Engineer: An asparagine sits beside a cysteine in a loop at this site on 7-carboxy-7-deazaguanine synthase (QueE) from Hyperthermus butylicus. Our binder is a helical miniprotein of 95 residues.

The target sequence is MSRSARRKTSALNTVLRVVEVFASIQGEGPFTGTYSVFVRLAGCNLRCPFCDTRYAWSLEAGKPLGVEELVEEIARYEPSLVVITGGEPLLQRHPLNSLVEGLESLGLRVQLETNGILPAPARDEQLWRVYHVVSPKDVPVRVPGAKLHPSWVDYARATGRAWFKFLVANEQHVREVAEYVAKLGIPRSRVYIMPLTPEKLDMKELLELHSRIASLAVKWRLNFSPRLHLLVQLP

The starting binder is SDEFKKRFEEVVRKMEELIRRYEETGDEKYLEEALRLAEEAVRLARESGDPELISDALALLSIALFLWYELTGDPEYLEEAERVLEEAWKIYEEH

Backbone model:
Amino acid sequence: MSRSARRKTSALNTVLRVVEVFASIQGEGPFTGTYSVFVRLAGCNLRCPFCDTRYAWSLEAGKPLGVEELVEEIARYEPSLVVITGGEPLLQRHPLNSLVEGLESLGLRVQLETNGILPAPARDEQLWRVYHVVSPKDVPVRVPGAKLHPSWVDYARATGRAWFKFLVANEQHVREVAEYVAKLGIPRSRVYIMPLTPEKLDMKELLELHSRIASLAVKWRLNFSPRLHLLVQLP
Amino acid sequence: SDEFKKRFEEVVRKMEELIRRYEETGDEKYLEEALRLAEEAVRLARESGDPELISDALALLSIALFLWYELTGDPEYLEEAERVLEEAWKIYEEH
């Protein structure tokens, strides 16, 4: 009753456009190493040149799937974490809140991955209570239309349930990230730097890049995120 | 120029606030106004002739159109959203 907003398309609130559902290991961010089920939602409000999931950009890439059916499918995996990703999951915000409600009713732990352009959850949304890894795309490489909504910093302070992850290739990028997060008031404990991996690295090159970025994380007193799934050759 | 950029930034800030209000309340009037402001931002950006402002404005318009598609289910909004986002990207690549 605290939220009585009208819905003109209630059928859309029960259906998500889903590109894929699969089990793997969360390879990035604060939950690295966790046995997870990934739910990739269709649609993205960006066209990043470095995106490795371009097949999820169009909303039409997703198949319509009922929220209750999706909850049952996810539950059969017995995941330690459900990772909602995409494209940009917040483009399907209303049925996404229904999915989160269903997953939480089963006691499943949920993490959202977002580019942070759309606002952080309101207090009365189901998404308020889940974890978020926010990946702004306006630094170090600026993508058109990519601007972190200021509510994400407020949300992180209020809840402690959001972290900020940045793709970097070198120390100049790390400097730019450090300046950005300082300007926004994002504490270092909430910041991850992660290797920006070109499409065609062999394993030796991939390890060398991880080592270099990890050393920079230590130097700059930031958290390091691997891309562990690439190192162990999982999806 | 500086004047177009300042007006553009003011419109963007108001649009961000309206989108937040829409997500908090579910009141479609906020999204309707956000779409109107996004269209104004595109008009201002095109008048400026600044490719960076045009690219940014088109990307912002695509956001409003995606949200309107989610609300209404009307595929014309989805088609338009993807079209303007691709235009924004092409302009960015050229400049």
């Amino acid at each position: 009753m605290s939220r009585s907003a009208r819905r003109k398309t209630s059928a859309l609130n029960t259906v998500l456009r889903v590109v894929e559902v699969f089990a793997s290991i969360q390879g990035e961010g604060p939950f690295t190493g966790t046995y997870s089920v990934f739910v990739r939602l269709a649609g993205c409000n960006l066209r990043c040149p470095f995106c490795d999931t371009r097949y999820a950009w169009s909303l039409e890439a997703g198949k319509p799937l009922g929220v209750e059916e999706l909850v049952e499918e996810i539950a059969r995996y017995e995941p330690s974490l459900v990772v909602i990703t995409g494209g940009e999951p917040l483009l399907q915000r209303h049925p996404l809140n229904s999915l989160v409600e269903g997953l939480e009713s089963l006691g499943l732990r949920v993490q959202l991955e977002t580019n942070g352009i759309l606002p952080a959850p309101a207090r009365d949304e189901q998404l308020w209570r889940v974890y978020h890894v926010v990946s702004p795309k306006d630094v170090p490489v600026r993508v058109p239309g990519a601007k972190l909504h200021p509510s994400w910093v407020d949300y992180a302070r209020a809840t402690g349930r959001a972290w900020f992850k940045f793709l970097v290739a070198n120390e100049q990028h790390v400097r730019e990230v450090a300046e950005y997060v300082a300007k926004l008031g994002i504490p270092r404990s909430r910041v991850y730097i992660m290797p920006l991996t070109p499409e065609k690295l062999d394993m030796k090159e991939l390890l060398e890049l991880h080592s270099r970025i990890a050393s920079l994380a230590v130097k700059w007193r930031l958290n390091f995120s691997p891309r562990l799934h690439l190192l162990v050759q999982l999806p | 120029s500086d004047e177009f950029k300042k007006r553009f930034e003011e419109v963007v800030r108001k649009m961000e606030e309206l989108i937040r209000r829409y997500e908090e309340t579910g009141d479609e009037k906020y999204l309707e106004e956000a779409l109107r402001l996004a269209e104004e931002a595109v008009r201002l950006a095109r008048e400026s002739g600044d490719p960076e402002l045009i690219s940014d404005a088109l990307a912002l318009l695509s956001i409003a159109l995606f949200l309107w598609y989610e609300l209404t289910g009307d595929p014309e909004y989805l088609e338009e959203a993807e079209r303007v986002l691709e235009e924004a990207w092409k302009i960015y690549e050229e400049h």

Analyst: Every structure and change in binding here is inferred by computation, with nothing measured. The starting binder has no reliable placement on the target.

Engineer: What does L85I, in helix 4, do in the first round?

Analyst: Predicted binding is essentially unchanged. Moving the branch point of this hydrophobic side chain leaves the placement uncertain, and the starting design remains the current lead.

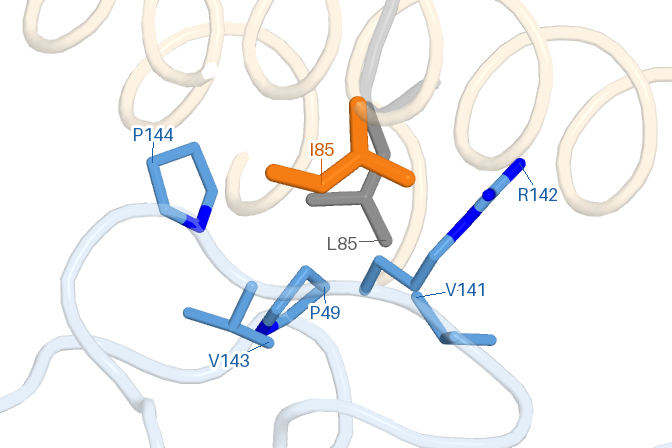
L85I is shown with the old binder overlaid on the new pose, the old side chain gray, the new one orange, and target residues including P49, R142 and P144 blue. Dashes in these pictures mark polar contacts in a single prediction; only those that persist from model to model count as bonds in the text.

Engineer: What about A59N, F66L and E70L, all in helix 3?

Analyst: Predicted binding is far stronger, and this becomes the current lead. A defined pose appears: binder N59 hydrogen-bonds to the backbone of target N45 and rests against target G145. Binder L66 meets target N45, L59 and L91, while binder L70 also covers target L59. Leucines plausibly suit that hydrophobic patch better than a bulky ring and an acid, but the mutations share the credit.

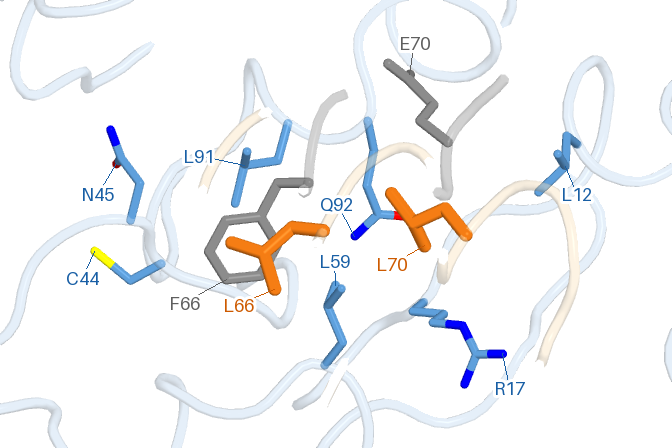
E70L and F66L appear with target residues including R17, N45, L59 and L91.

Engineer: How do E16T, L71W and L85N fare, in helices 1, 3 and 4?

Analyst: The calculation strongly disfavors them, so they are dropped. Binder E16 had grazed target H149, binder L71 had lain against target T9 and L12, and binder L85 against target N45 and R47. Now no dependable pose remains. Crowding at 71 or lost hydrophobic packing at 85 could be responsible, though neither is isolated.

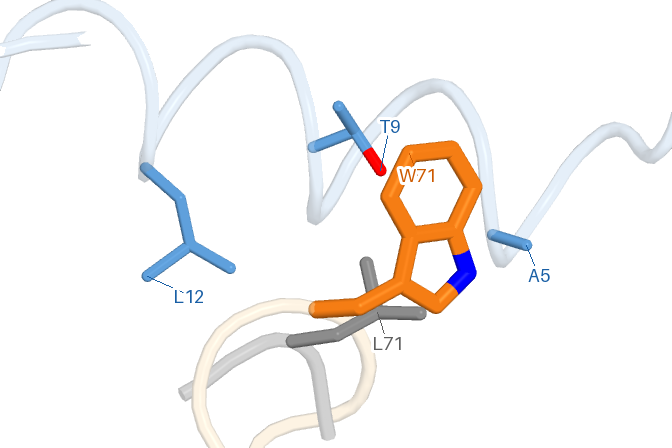
L71W is drawn with target A5, T9 and L12.

Engineer: And E16L, D56E, L71K, E82D and Y92W, across those same helices?

Analyst: Predicted binding is stronger, and all five carry forward. Binder D82 forms a salt bridge with target R47, which the longer glutamate only brushed. W92 keeps the tyrosine's packing against target R142 and P144 but gives up its hydrogen bond to the R142 backbone. Binder positions 16 and 56 keep their light contacts, and K71 loses the leucine's packing. The new charge pair and broader ring may outweigh those losses.

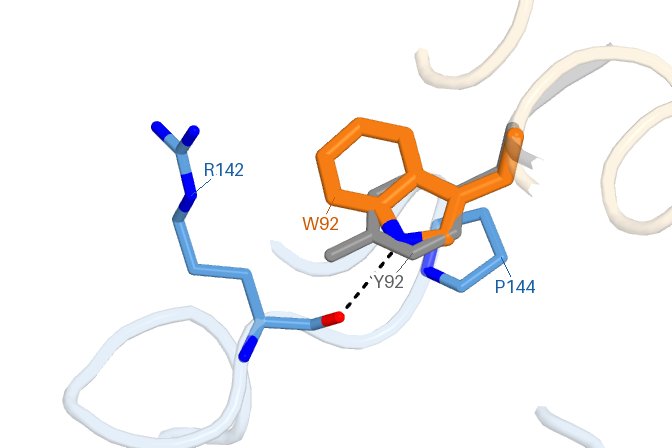
Y92W is shown alongside target R142 and P144.

Engineer: What follows from E23M in helix 1 with S62N in helix 3?

Analyst: The calculation is about indifferent, so the current lead stays. M23 gives up a salt bridge with target R93 but still lies against it, adding packing with target L118 and a backbone hydrogen bond to target H94. N62 hydrogen-bonds to the backbone of target N45, a residue the serine hardly reached. Gains and losses may cancel.

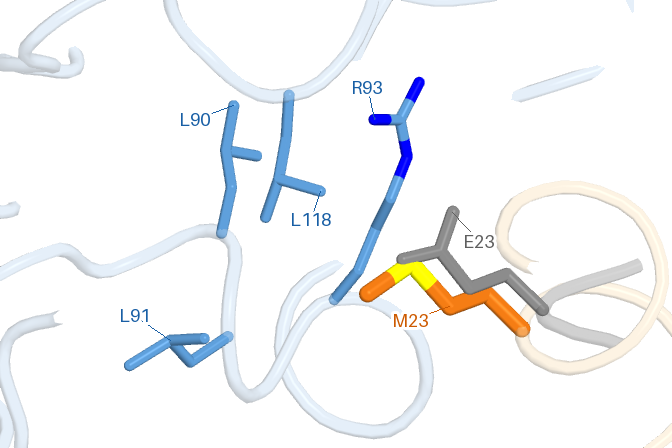
E23M appears with target L90, L91, R93 and L118.

Engineer: Suppose helix 3 takes E56Y and L60M.

Analyst: Predicted binding holds about level, and the pair is set aside. Y56 settles against target G145 and K147, which glutamate only skimmed, and M60 just reaches target I117, where leucine had no lasting contact. Elsewhere, binder E9 gains a salt bridge and binder E23 loses one. The closer packing brings no evident net benefit.

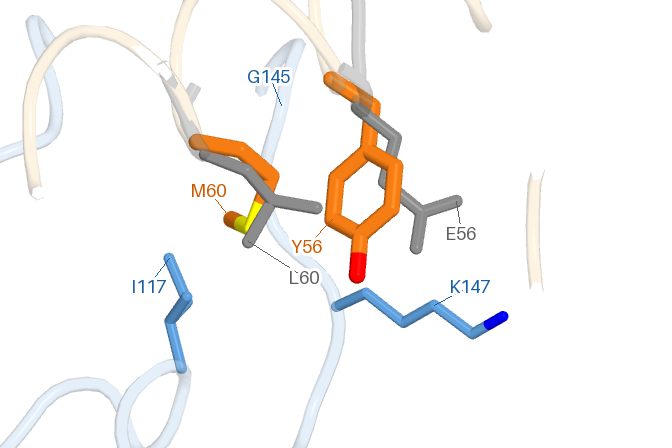
E56Y and L60M are drawn with target I117, G145 and K147.

Engineer: How about I19F and E24R in helix 1, together with S62N?

Analyst: This set is favored by the calculation and becomes the current lead. Binder E24 had placed a negative charge near target D124, and R24 makes a salt bridge there instead. F19, like the isoleucine, only grazes target L118, while N62 lightly touches target C44 and N45. Turning repulsion into attraction is the likeliest explanation, although E24R is not tested alone.

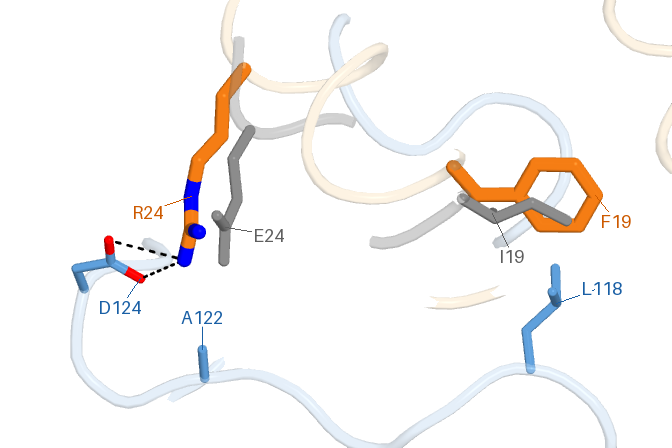
E24R and I19F are shown with target L118, A122 and D124.

Engineer: What does R13E in helix 1 do by itself?

Analyst: It leaves predicted binding about the same and is not kept. The arginine had no consistent partner, and the glutamate makes only glancing contact with target H149.

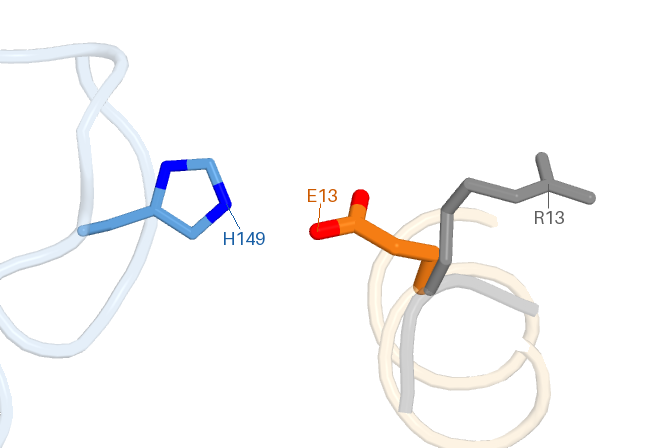
R13E appears with target H149.

Engineer: And E23M paired with E28K in helix 2?

Analyst: Predicted binding is weaker, so the current lead stands. M23 again trades the salt bridge with target R93 for packing against target L118, while neither residue at binder position 28 engages the target steadily. Binder N59 also loses a hydrogen bond to target N45, and binder I63 loses its packing with target L91. Those more distant losses may explain why this pairing costs more than the earlier one.

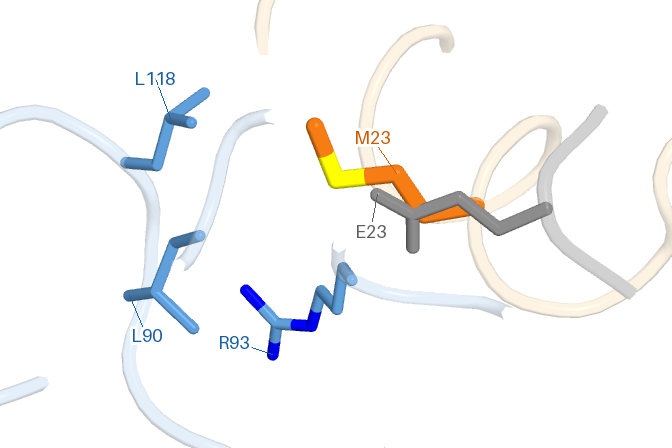
E23M is drawn with target L90, R93 and L118.

Engineer: What happens with F19I and E23Y, plus W68M in helix 3?

Analyst: The combination is disfavored and is not carried forward. Y23 rests on target R93 and hydrogen-bonds to the backbone of target L90, but cannot supply the salt bridge. I19 still skims target L118, and binder position 68 has no stable contact either way. Binder N59 and I63 lose the same contacts as in the previous round, suggesting that these sets disturb the fit of helix 3.

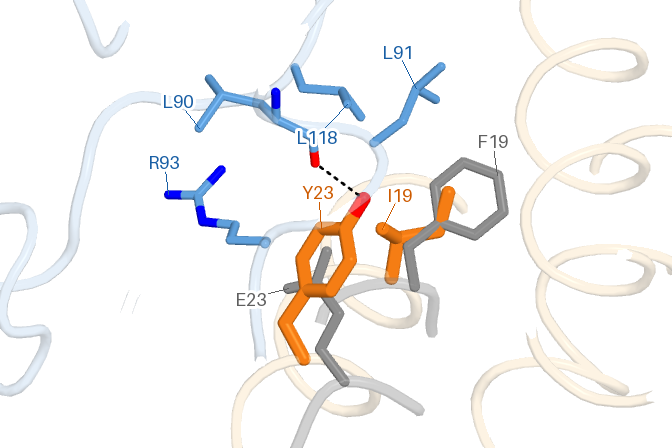
E23Y and F19I appear with target L90, L91, R93 and L118.

Engineer: What if R13E and L60M come together?

Analyst: Predicted binding is slightly stronger, and both join the current lead. E13 hydrogen-bonds to target H149 and M60 brushes target I117, where neither old residue held a contact. Binder W89 also gains a hydrogen bond to the backbone of target R47. Since R13E alone is neutral, the small gain seems to need M60, either itself or in combination.

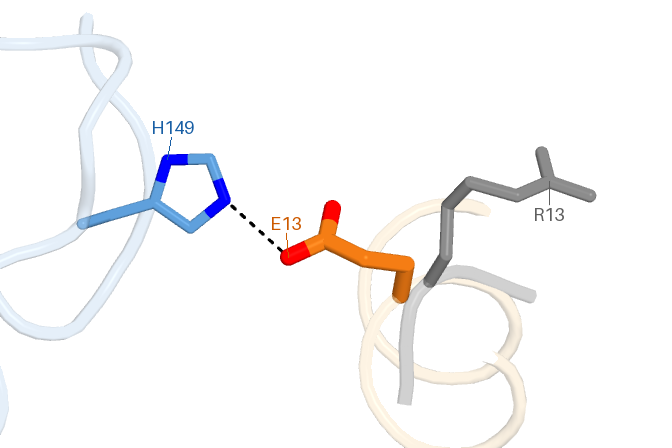
R13E is shown with target H149.

Engineer: How does E56Q in helix 3 compare?

Analyst: The calculation has no real preference, so E56 stays. Glutamine grazes target G145 and K147 just as glutamate does, suggesting that the negative charge matters little here.

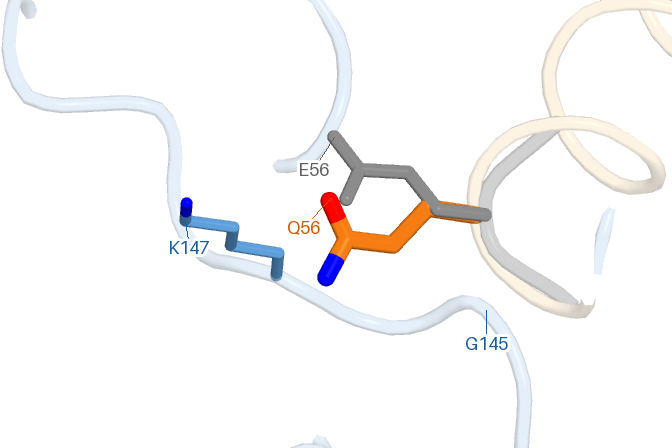
E56Q appears alongside target G145 and K147.

Engineer: And the charge reversal R20E in helix 1?

Analyst: Predicted binding scarcely moves, and R20 is retained. The arginine forms a salt bridge with target E125 but also sits near the positive target R93. Glutamate gives up both and only brushes target A122, so lost attraction may balance relieved repulsion.

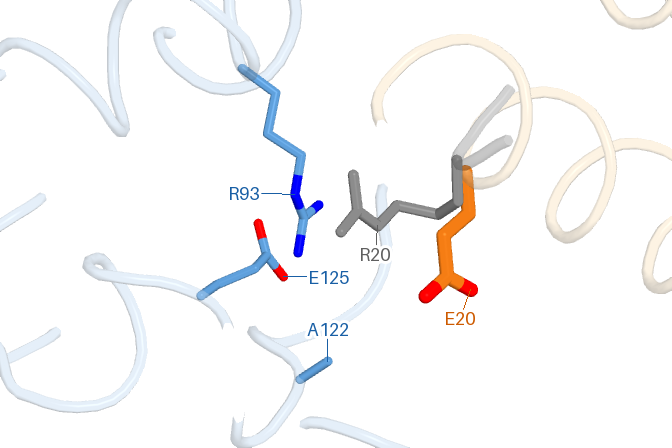
R20E is drawn with target R93, A122 and E125.

Engineer: What comes of E56A in helix 3?

Analyst: Predicted binding is weaker, and the mutation is dropped. Alanine still grazes target G145 but no longer reaches target K147. Among other shifts, binder N59 exchanges its hydrogen bond to the backbone of target N45 for one to that of target P144. Aspartate, glutamate, glutamine and tyrosine all reach K147, so reach may matter more than charge.

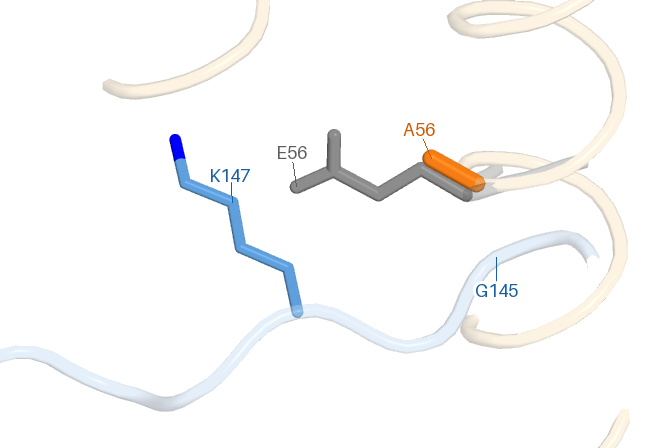
E56A is shown with target G145 and K147.

Engineer: Which design is best overall?

Analyst: It is the lead from the round combining R13E and L60M, with a confidently modelled interface and far stronger predicted binding than the start. It carries R13E, E16L, I19F, E24R, D56E, A59N, L60M, S62N, F66L, E70L, L71K, E82D and Y92W.

Its sequence is SDEFKKRFEEVVEKMLELFRRYERTGDEKYLEEALRLAEEAVRLARESGDPELISEALNMLNIALLLWYLKTGDPEYLEEADRVLEEAWKIWEEH

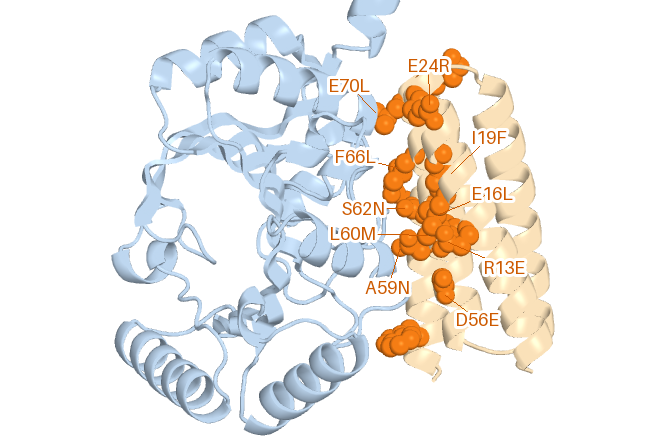
The whole final complex shows the target in pale blue and the binder in pale orange, with side chains that differ from the start as orange spheres.

Engineer: So what does this target want from a binder?

Analyst: The predictions favor a helix 3 with asparagine at 59 to hydrogen-bond with target N45, and aliphatic side chains at 63, 66 and 70 to cover target L59, L91 and L118. On helix 4, they favor an acid at 82 facing target R47, leucine at 85, and broad aromatic rings at 89 and 92 around target P144. On helix 1, they favor glutamate at 23 beside target R93 and a positive residue at 24 near target D124, although the salt bridges seen earlier there are not evident in the final complex. Glutamate at 13 with methionine at 60 adds a little.

Most of these preferences come from grouped mutations or modelled contacts, so they are best read as a package. The calculation argues against shortening binder position 56 to alanine and against combining T16, W71 and N85. Sets that put methionine or tyrosine at 23 are neutral at best, and those that cost binder N59 a hydrogen bond to target N45 are consistently disfavored.